Substitutions in a minibinder against a Zn-dependent hydrolase

A tryptophan stood out in the binding site on this Zn-dependent hydrolase from Actinomycetota, its indole ring meeting both helices of a 70-residue minibinder. All structures here were computed, and the binding effects estimated from them have not been tested experimentally.

Target sequence: MEDYTGHVEPDGDWQDRVDGHLFVRKLSVEEMDNNCYVIACTRTQEALLVDVAARPERLRQALEGFTPLAAVQTHGHWDHVRAWDGIRDDAGIEVWGHPGDGELFPHAVDRELAGGETLTVGDLEVEVLHLPGHTEGSLLYLVHGESRPHLFSGDTLFPGGPGNTFGNADNHRRILDGLEELVFGRLPDETWVYPGHGDDTTLGAERPSLQEWRERGW

Starting binder: MSREEKIAYLEELFRRLSDELYYLYEQIRDFIEKFEAGEDEEAAFVFKFIKETIEDMNEILDEIERVIRS

Modelled complex:
């Protein structure tokens, strides 16, 4: 029996894990290595799709057997929005996101997410965290499994560092302040992190580096 | 900042610039595909992203220049 590793290849096989009533599917789509996720309740099959990045037919396949309530965006960069029409218009699944990225989204979101609210997915409660810096409307999604918290970080937190702020020192500071307040300051080391690209990490693996990131300024 | 610290930072800045260059390349391909298909509004939206990526690259270049001069 294969264990979940958090490593998927672009356009390759997805990986699934279960943590109590929480089901997580991870897949990567296209050359930009965009990670998309299904967050589902194992009891009701209600689900969220995280990021409509690309390959709408592949994303629809990943949702088979579930009742998708919505697709939720981590942010609005080009590589994370290319399946919008295929998901919203062709599959009839609403797309939700933060209004700070409204000018980046190809269309208006069906529901604005401000940060601080909780989304109900069957028996799950998915907390929405607004953490700007990579984009103004960057959101993270937090759900507690039976054994640990699960954090979908978009492009805000990766193995080895915070997300790219393109040389902008103020935005680098904003990300680090937000990570300390909303993430590292309140969540335990076993929290699993699902980024917008590449392999997973944990807060325990990254927490020792937080002071280094702040002192180096990038 | 020591010379060793500057070198490490410059290496990271150029790595990020290389990532933006690849990103820009893929955006240009997307633009061309949409324009060839006659999807002019979609192509124009992709072109907005192309401009933003170039602005991000310029910000990285400005930071590189500041490190060199510091």
């Amino acid at each position: 029996m294969e264990d979940y590793t958090g490593h998927v290849e672009p356009d390759g096989d997805w990986q699934d894990r279960v943590d109590g009533h929480l089901f997580v599917r991870k897949l990567s789509v296209e050359e930009m290595d965009n990670n998309c996720y299904v967050i589902a309740c194992t009891r009701t099959q209600e689900a969220l799709l995280v990021d409509v990045a690309a390959r709408p037919e592949r994303l629809r396949q990943a949702l088979e057997g579930f009742t998708p309530l919505a697709a939720v965006q981590t942010h609005g960069h080009w590589d994370h929005v290319r399946a919008w029409d295929g998901i919203r218009d062709d599959a009839g699944i609403e797309v939700w996101g933060h209004p700070g990225d409204g000018e980046l989204f190809p269309h208006a979101v069906d529901r604005e997410l401000a940060g601080g609210e909780t989304l109900t997915v069957g028996d799950l409660e998915v907390e929405v965290l607004h953490l700007p810096g990579h984009t103004e409307g960057s959101l993270l999604y937090l759900v507690h499994g039976e054994s640990r918290p699960h954090l979908f970080s978009g492009d805000t937190l990766f193995p080895g560092g915070p997300g790219n702020t393109f040389g902008n020192a103020d935005n680098h500071r904003r990300i680090l302040d937000g990570l300390e307040e909303l993430v590292f300051g309140r969540l335990p080391d076993e929290t699993w992190v699902y980024p917008g690209h590449g392999d997973d990490t944990t807060l325990g693996a990254e927490r020792p580096s937080l002071q280094e990131w702040r002192e180096r300024g990038w | 900042m020591s010379r060793e610290e500057k070198i490490a930072y410059l290496e990271e800045l150029f790595r990020r610039l290389s990532d933006e260059l690849y990103y820009l390349y893929e955006q240009i391909r997307d633009f061309i595909e949409k324009f060839e298909a006659g999807e002019d509004e979609e192509a124009a939206f992709v072109f907005k992203f192309i401009k933003e990526t170039i602005e991000d690259m310029n910000e990285i270049l400005d930071e590189i220049e500041r490190v060199i001069r510091s």

That tryptophan, Trp78, sat in a target helix among the binder's Tyr23, Glu26, Gln27 and Asp30 from helix 1 and Phe49 from helix 2. Further along, the binder met two aromatic residues in target loops, Phe166 and Trp218. Each step was made on the running best and compared with it.

The first step, K48H, was predicted to be strongly deleterious. Lys48 on helix 2 had hydrogen-bonded to the backbone of target Glu103. The shorter histidine may not have spanned that distance, though the variant could not be placed reliably.

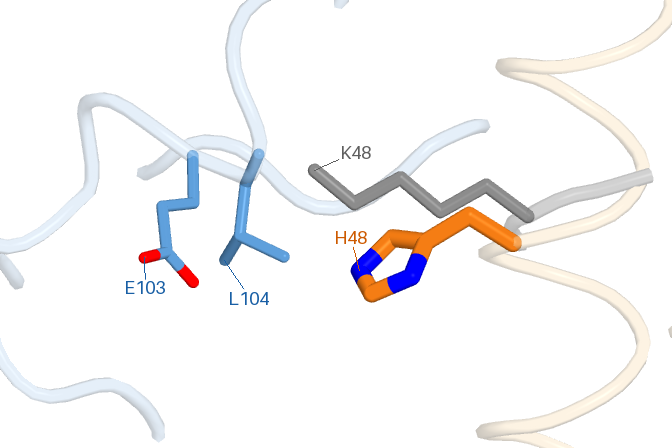
K48H near target Glu103 and Leu104, with the old side chain gray, the new one orange and target residues blue. Dashes in these pictures mark polar contacts in a single prediction; the description keeps to bonds found in a majority of the models.

Y23T also came out as strongly deleterious in the prediction. The binder's Tyr23 had lain against target Met32, Trp78 and Asp79, hydrogen-bonding to Asp79 and the Trp78 backbone. Threonine keeps a hydroxyl but lacks the ring and its reach, and no convincing binding mode emerged.

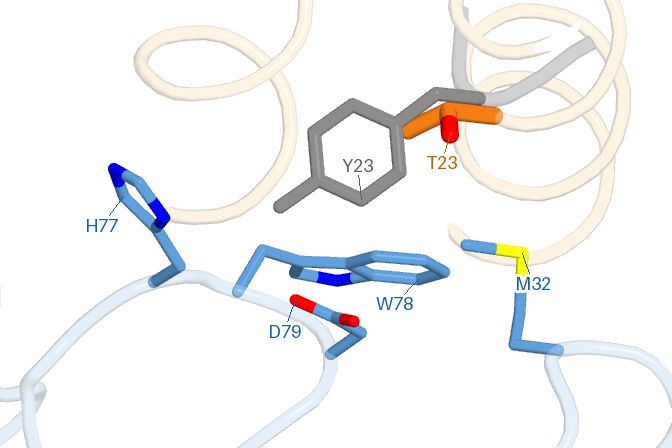
Y23T beside target Met32, His77, Trp78 and Asp79.

For V46F on helix 2, the predicted effect was strongly deleterious. Valine had only grazed target Trp78. Perhaps there was no room for a phenyl ring, but the variant's position was too uncertain to tell.

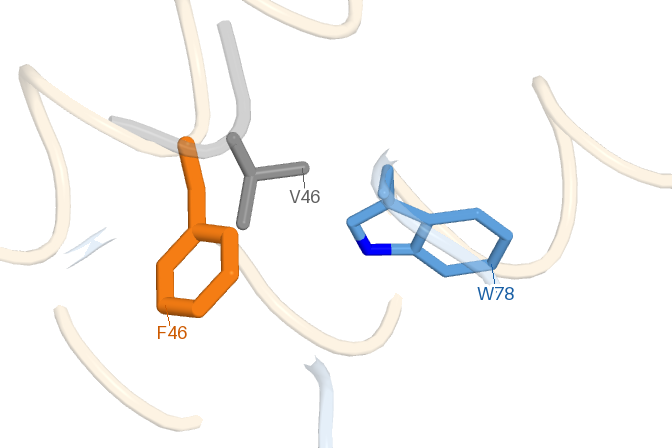
V46F next to target Trp78.

E12R, on helix 1, was predicted to be strongly deleterious. Glutamate had rested against target Trp218, and with the longer, positive arginine the model found no dependable arrangement. Arginine often stacks well on tryptophan, so that contact offered no clear explanation.

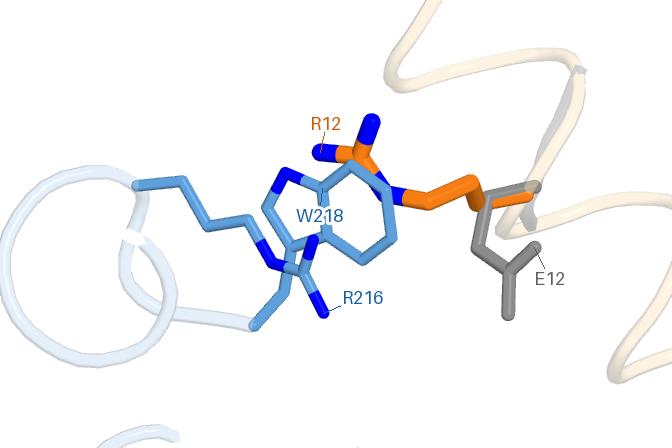
E12R laid onto the earlier design's pose, near target Arg216 and Trp218.

The prediction for F49E was strongly deleterious. The binder's Phe49 had nestled against target His77, Trp78 and Leu104. The variant's placement was unreliable, plausibly because a carboxylate is costly to strip of water among such neighbors.

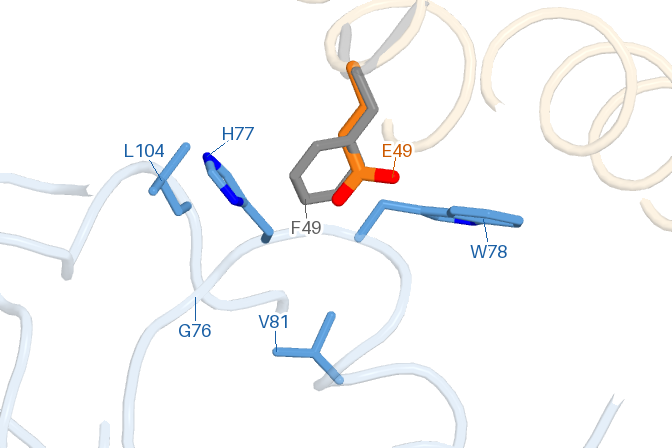
F49E laid onto the earlier design's pose, among target His77, Trp78, Val81 and Leu104.

R16D with F49Q was predicted to be strongly beneficial, and the pair became the running best. Gln49 stayed against target Trp78 and hydrogen-bonded to the backbones of Trp78 and Leu104; an amide can donate hydrogen bonds where a carboxylate cannot. On helix 1, Arg16 had brushed target Asn164 and Trp218, while Asp16 brushed only Asn164. The binder's Phe45 also gained contact with target Val81, and Lys48 formed a salt bridge with target Glu103. Neither substitution was tried alone, so the credit could not be divided.

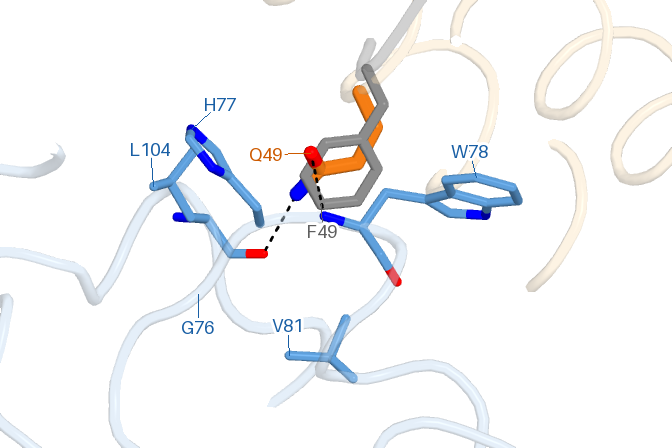
F49Q among target His77, Trp78, Val81 and Leu104.

Combining Q27Y and Q49N was predicted to be strongly deleterious. Both glutamines had leaned on target Trp78, and the variant had no well-defined placement. Tyrosine may have crowded the indole, or asparagine, one methylene shorter, may have fallen short of the target backbone.

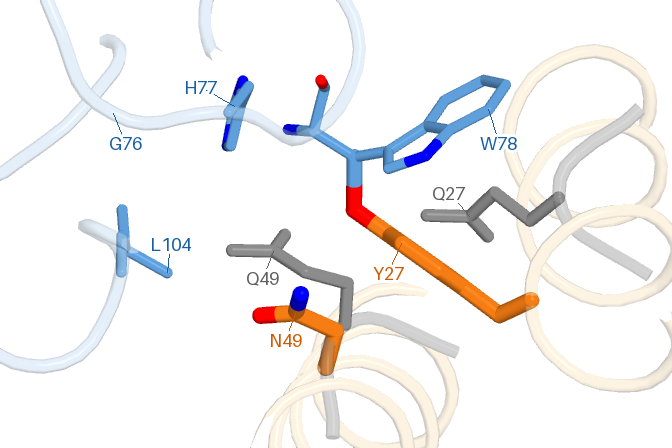
Q27Y and Q49N around target His77, Trp78 and Leu104.

Y23F had a deleterious predicted effect. The ring still covered target Met32, Trp78 and Asp79, but the hydrogen bonds to the Asp79 side chain and the Trp78 and Asp79 backbone vanished. Since only the hydroxyl differed, those bonds probably mattered.

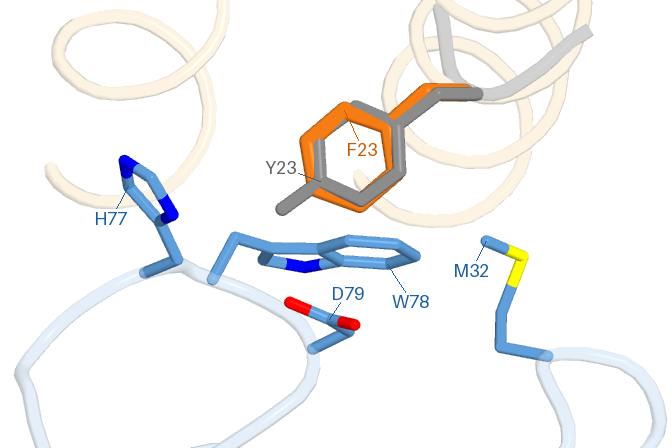
Y23F against target Met32, Trp78 and Asp79.

Together, Q27L and D56N were predicted to be strongly deleterious. The binder's Gln27 had touched target Trp78, and Asp56 on helix 2 had touched target Phe166. Without a trustworthy model of the variant complex, the lost amide and the lost charge remained equally possible causes.

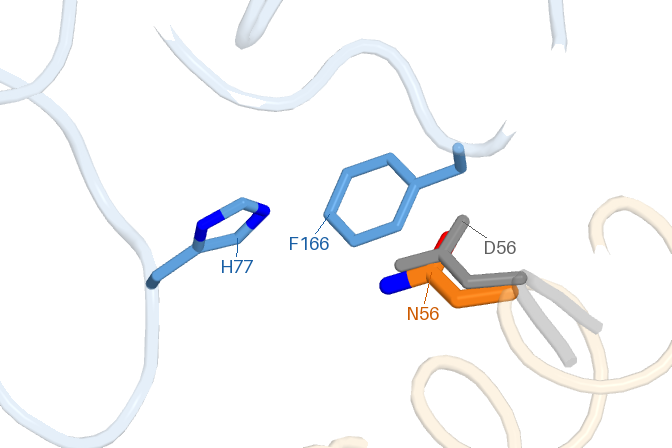
D56N with target His77 and Phe166.

E63P, late in helix 2, was deleterious by prediction. Both residues contacted target Gly167, so the cost more likely lay in the helix, where proline cannot donate a backbone hydrogen bond.

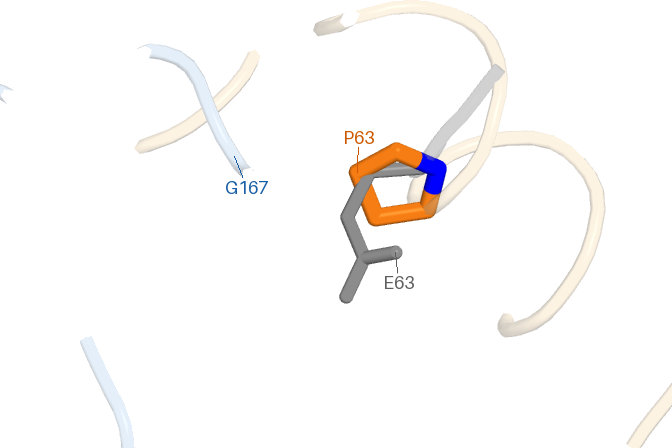
E63P beside target Gly167.

E12H was predicted to be beneficial and was carried forward. Histidine lay against target Trp218 just as glutamate had. A compact, largely neutral aromatic ring may have suited the indole better than either glutamate or arginine.

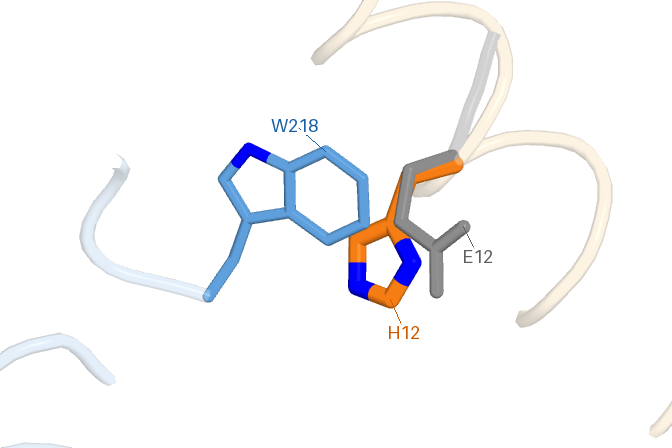
E12H against target Trp218.

Y23F paired with E26R gave a strongly deleterious prediction. On helix 1, Arg26 replaced a like-charge approach to target Glu31 with salt bridges to target Glu30 and Glu31, but came close to the target's positive Arg82. Phe23 again lacked the hydroxyl's hydrogen bonds. The new salt bridges apparently did not cover these costs.

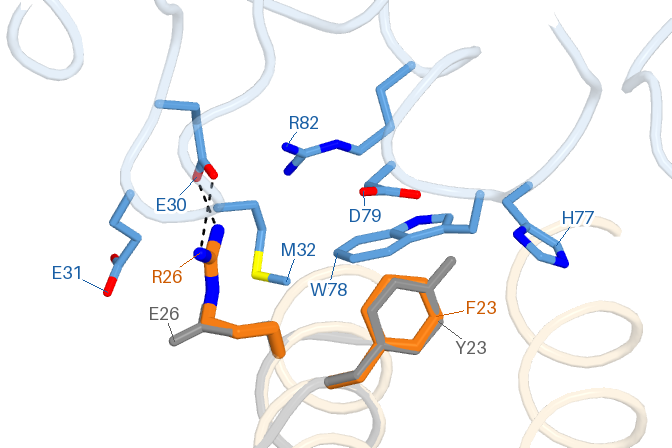
Y23F and E26R among target Glu30, Glu31, Trp78, Asp79 and Arg82.

E26L, predicted to be beneficial, joined the running best. Leucine kept the contacts with target Glu31, Met32 and Trp78 while removing a negative charge beside Glu31. The binder's Arg29 gained a salt bridge to that glutamate, although its Tyr22 lost contact with Met32. With both charges nearby on the target, a neutral side chain against methionine and indole seemed the better fit.

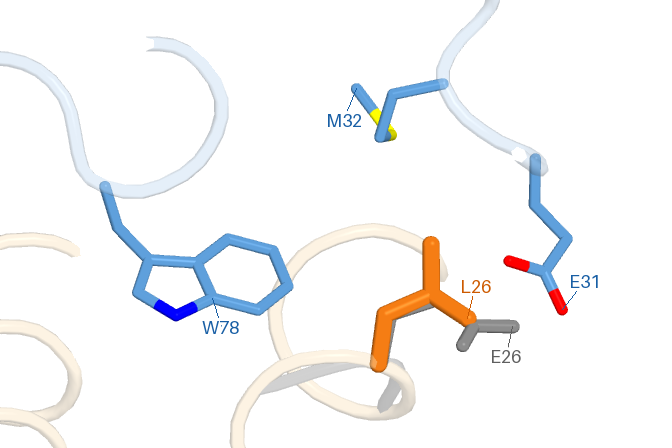
E26L against target Glu31, Met32 and Trp78.

Q27V was predicted to be neutral and was not kept. Valine touched target Trp78 as glutamine had, suggesting that the amide at position 27 was dispensable. The binder's Gln49 lost its hydrogen bond to the target's Leu104 backbone, with no evident net cost.

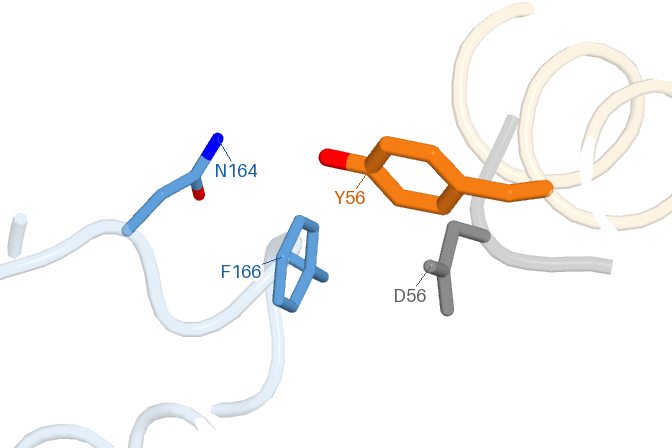
D56Y near target Asn164 and Phe166.

That account of Q27V runs one step ahead: immediately before it, on the same running best, came H12L with D56Y, predicted to be strongly deleterious. Leu12 still met target Trp218 and Tyr56 still met target Phe166, but the binder's Tyr9, Glu20 and Phe45 lost their respective contacts with target Trp218, Phe166 and Val81. Such scattered losses suggested that the binder had shifted, though either substitution could have been responsible.

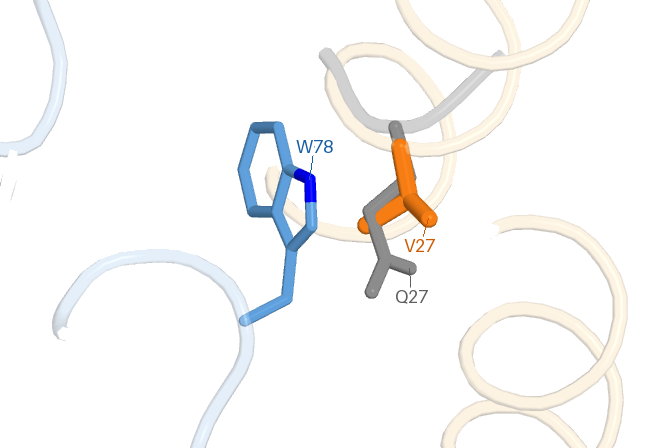
Q27V next to target Trp78.

Q49H with E59G was predicted to be beneficial, and both were retained. His49 kept the hydrogen bond to the target's Leu104 backbone and lay against His77, Trp78 and Leu104, seemingly uniting phenylalanine's packing with glutamine's polarity. Position 59 on helix 2 only skimmed the target's Phe166 loop before and after. The binder's Asp16 gained a hydrogen bond to target Asn164, while Tyr22 and Val46 settled against target Glu31 and Trp78, respectively. The contribution of each substitution was not isolated.

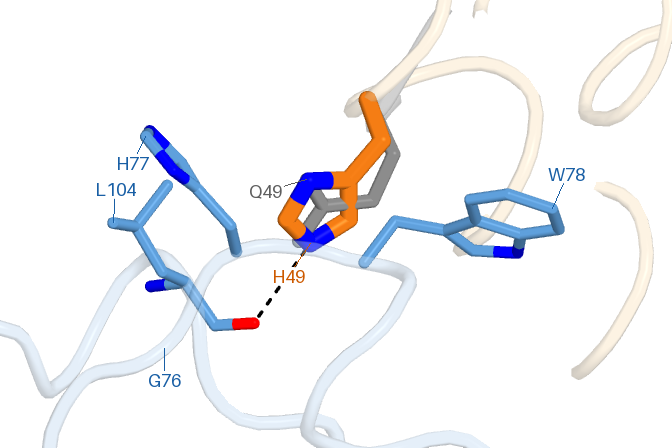
Q49H among target Gly76, His77, Trp78 and Leu104.

For E20F with D56K, the predicted effect was deleterious. Both positions, one on each helix, still touched target Phe166. However, the binder's Tyr23 lost its hydrogen bond to the target's Trp78 backbone and Val46 lost its packing there, hinting that changes around Phe166 could disturb the other patch.

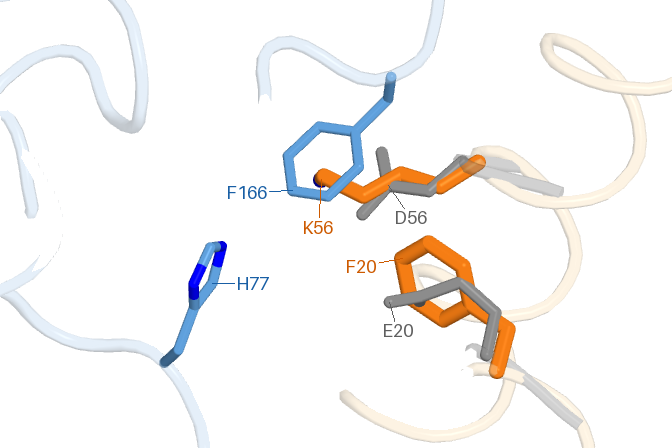
E20F and D56K with target His77 and Phe166.

A8Y with E20L, both on helix 1, was neutral in the prediction, leaving the running best unchanged. Tyr8 lay against target Trp218, which alanine had scarcely reached, and Leu20 kept glutamate's contact with target Phe166. The extra hydrophobic surface brought no apparent gain.

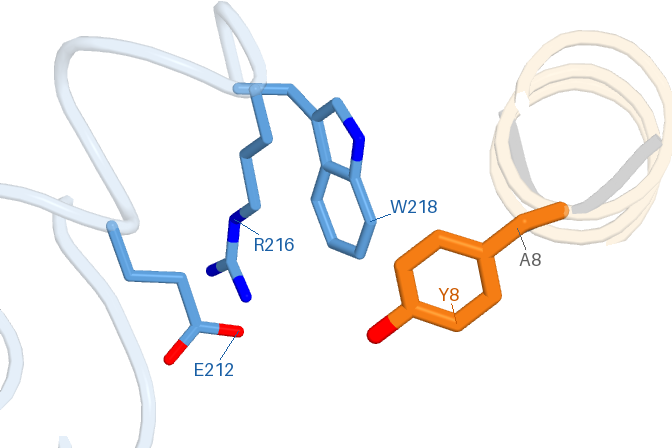
A8Y near target Glu212, Arg216 and Trp218.

The best design overall carried E12H, R16D, E26L, F49H and E59G. Together they were predicted to be strongly beneficial relative to the start, and the interface was modeled with confidence.

Final binder: MSREEKIAYLEHLFRDLSDELYYLYLQIRDFIEKFEAGEDEEAAFVFKHIKETIEDMNGILDEIERVIRS

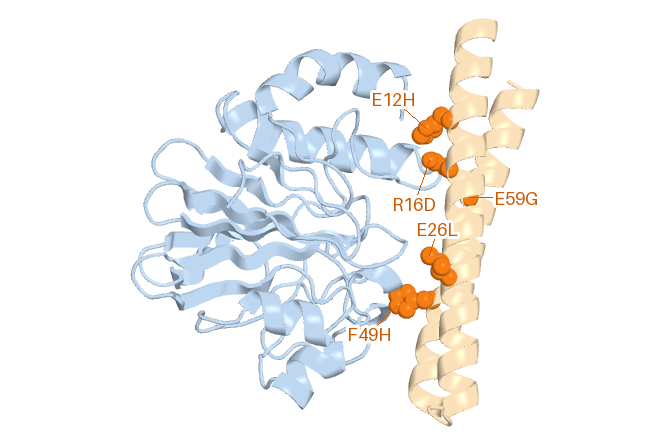
The final complex, with the target pale blue, the binder pale orange and side chains that differ from the start as orange spheres.

The predictions favored a binder that surrounded target Trp78 with both packing and hydrogen bonds. On the binder, that meant tyrosine with its hydroxyl at 23, a hydrogen-bond donor such as histidine or glutamine at 49, and uncharged leucine at 26. They also favored lysine at 48 to reach target Glu103, valine over phenylalanine at 46, and histidine at 12 against target Trp218, while position 27 accepted glutamine or valine. Asp56 beside target Phe166 seemed best retained, although it was only ever changed alongside another residue. The predictions disfavored a carboxylate at 49, arginine at 12, a short side chain at 23 and proline at 63, and new salt bridges or added hydrophobic contact were no guarantee of improvement.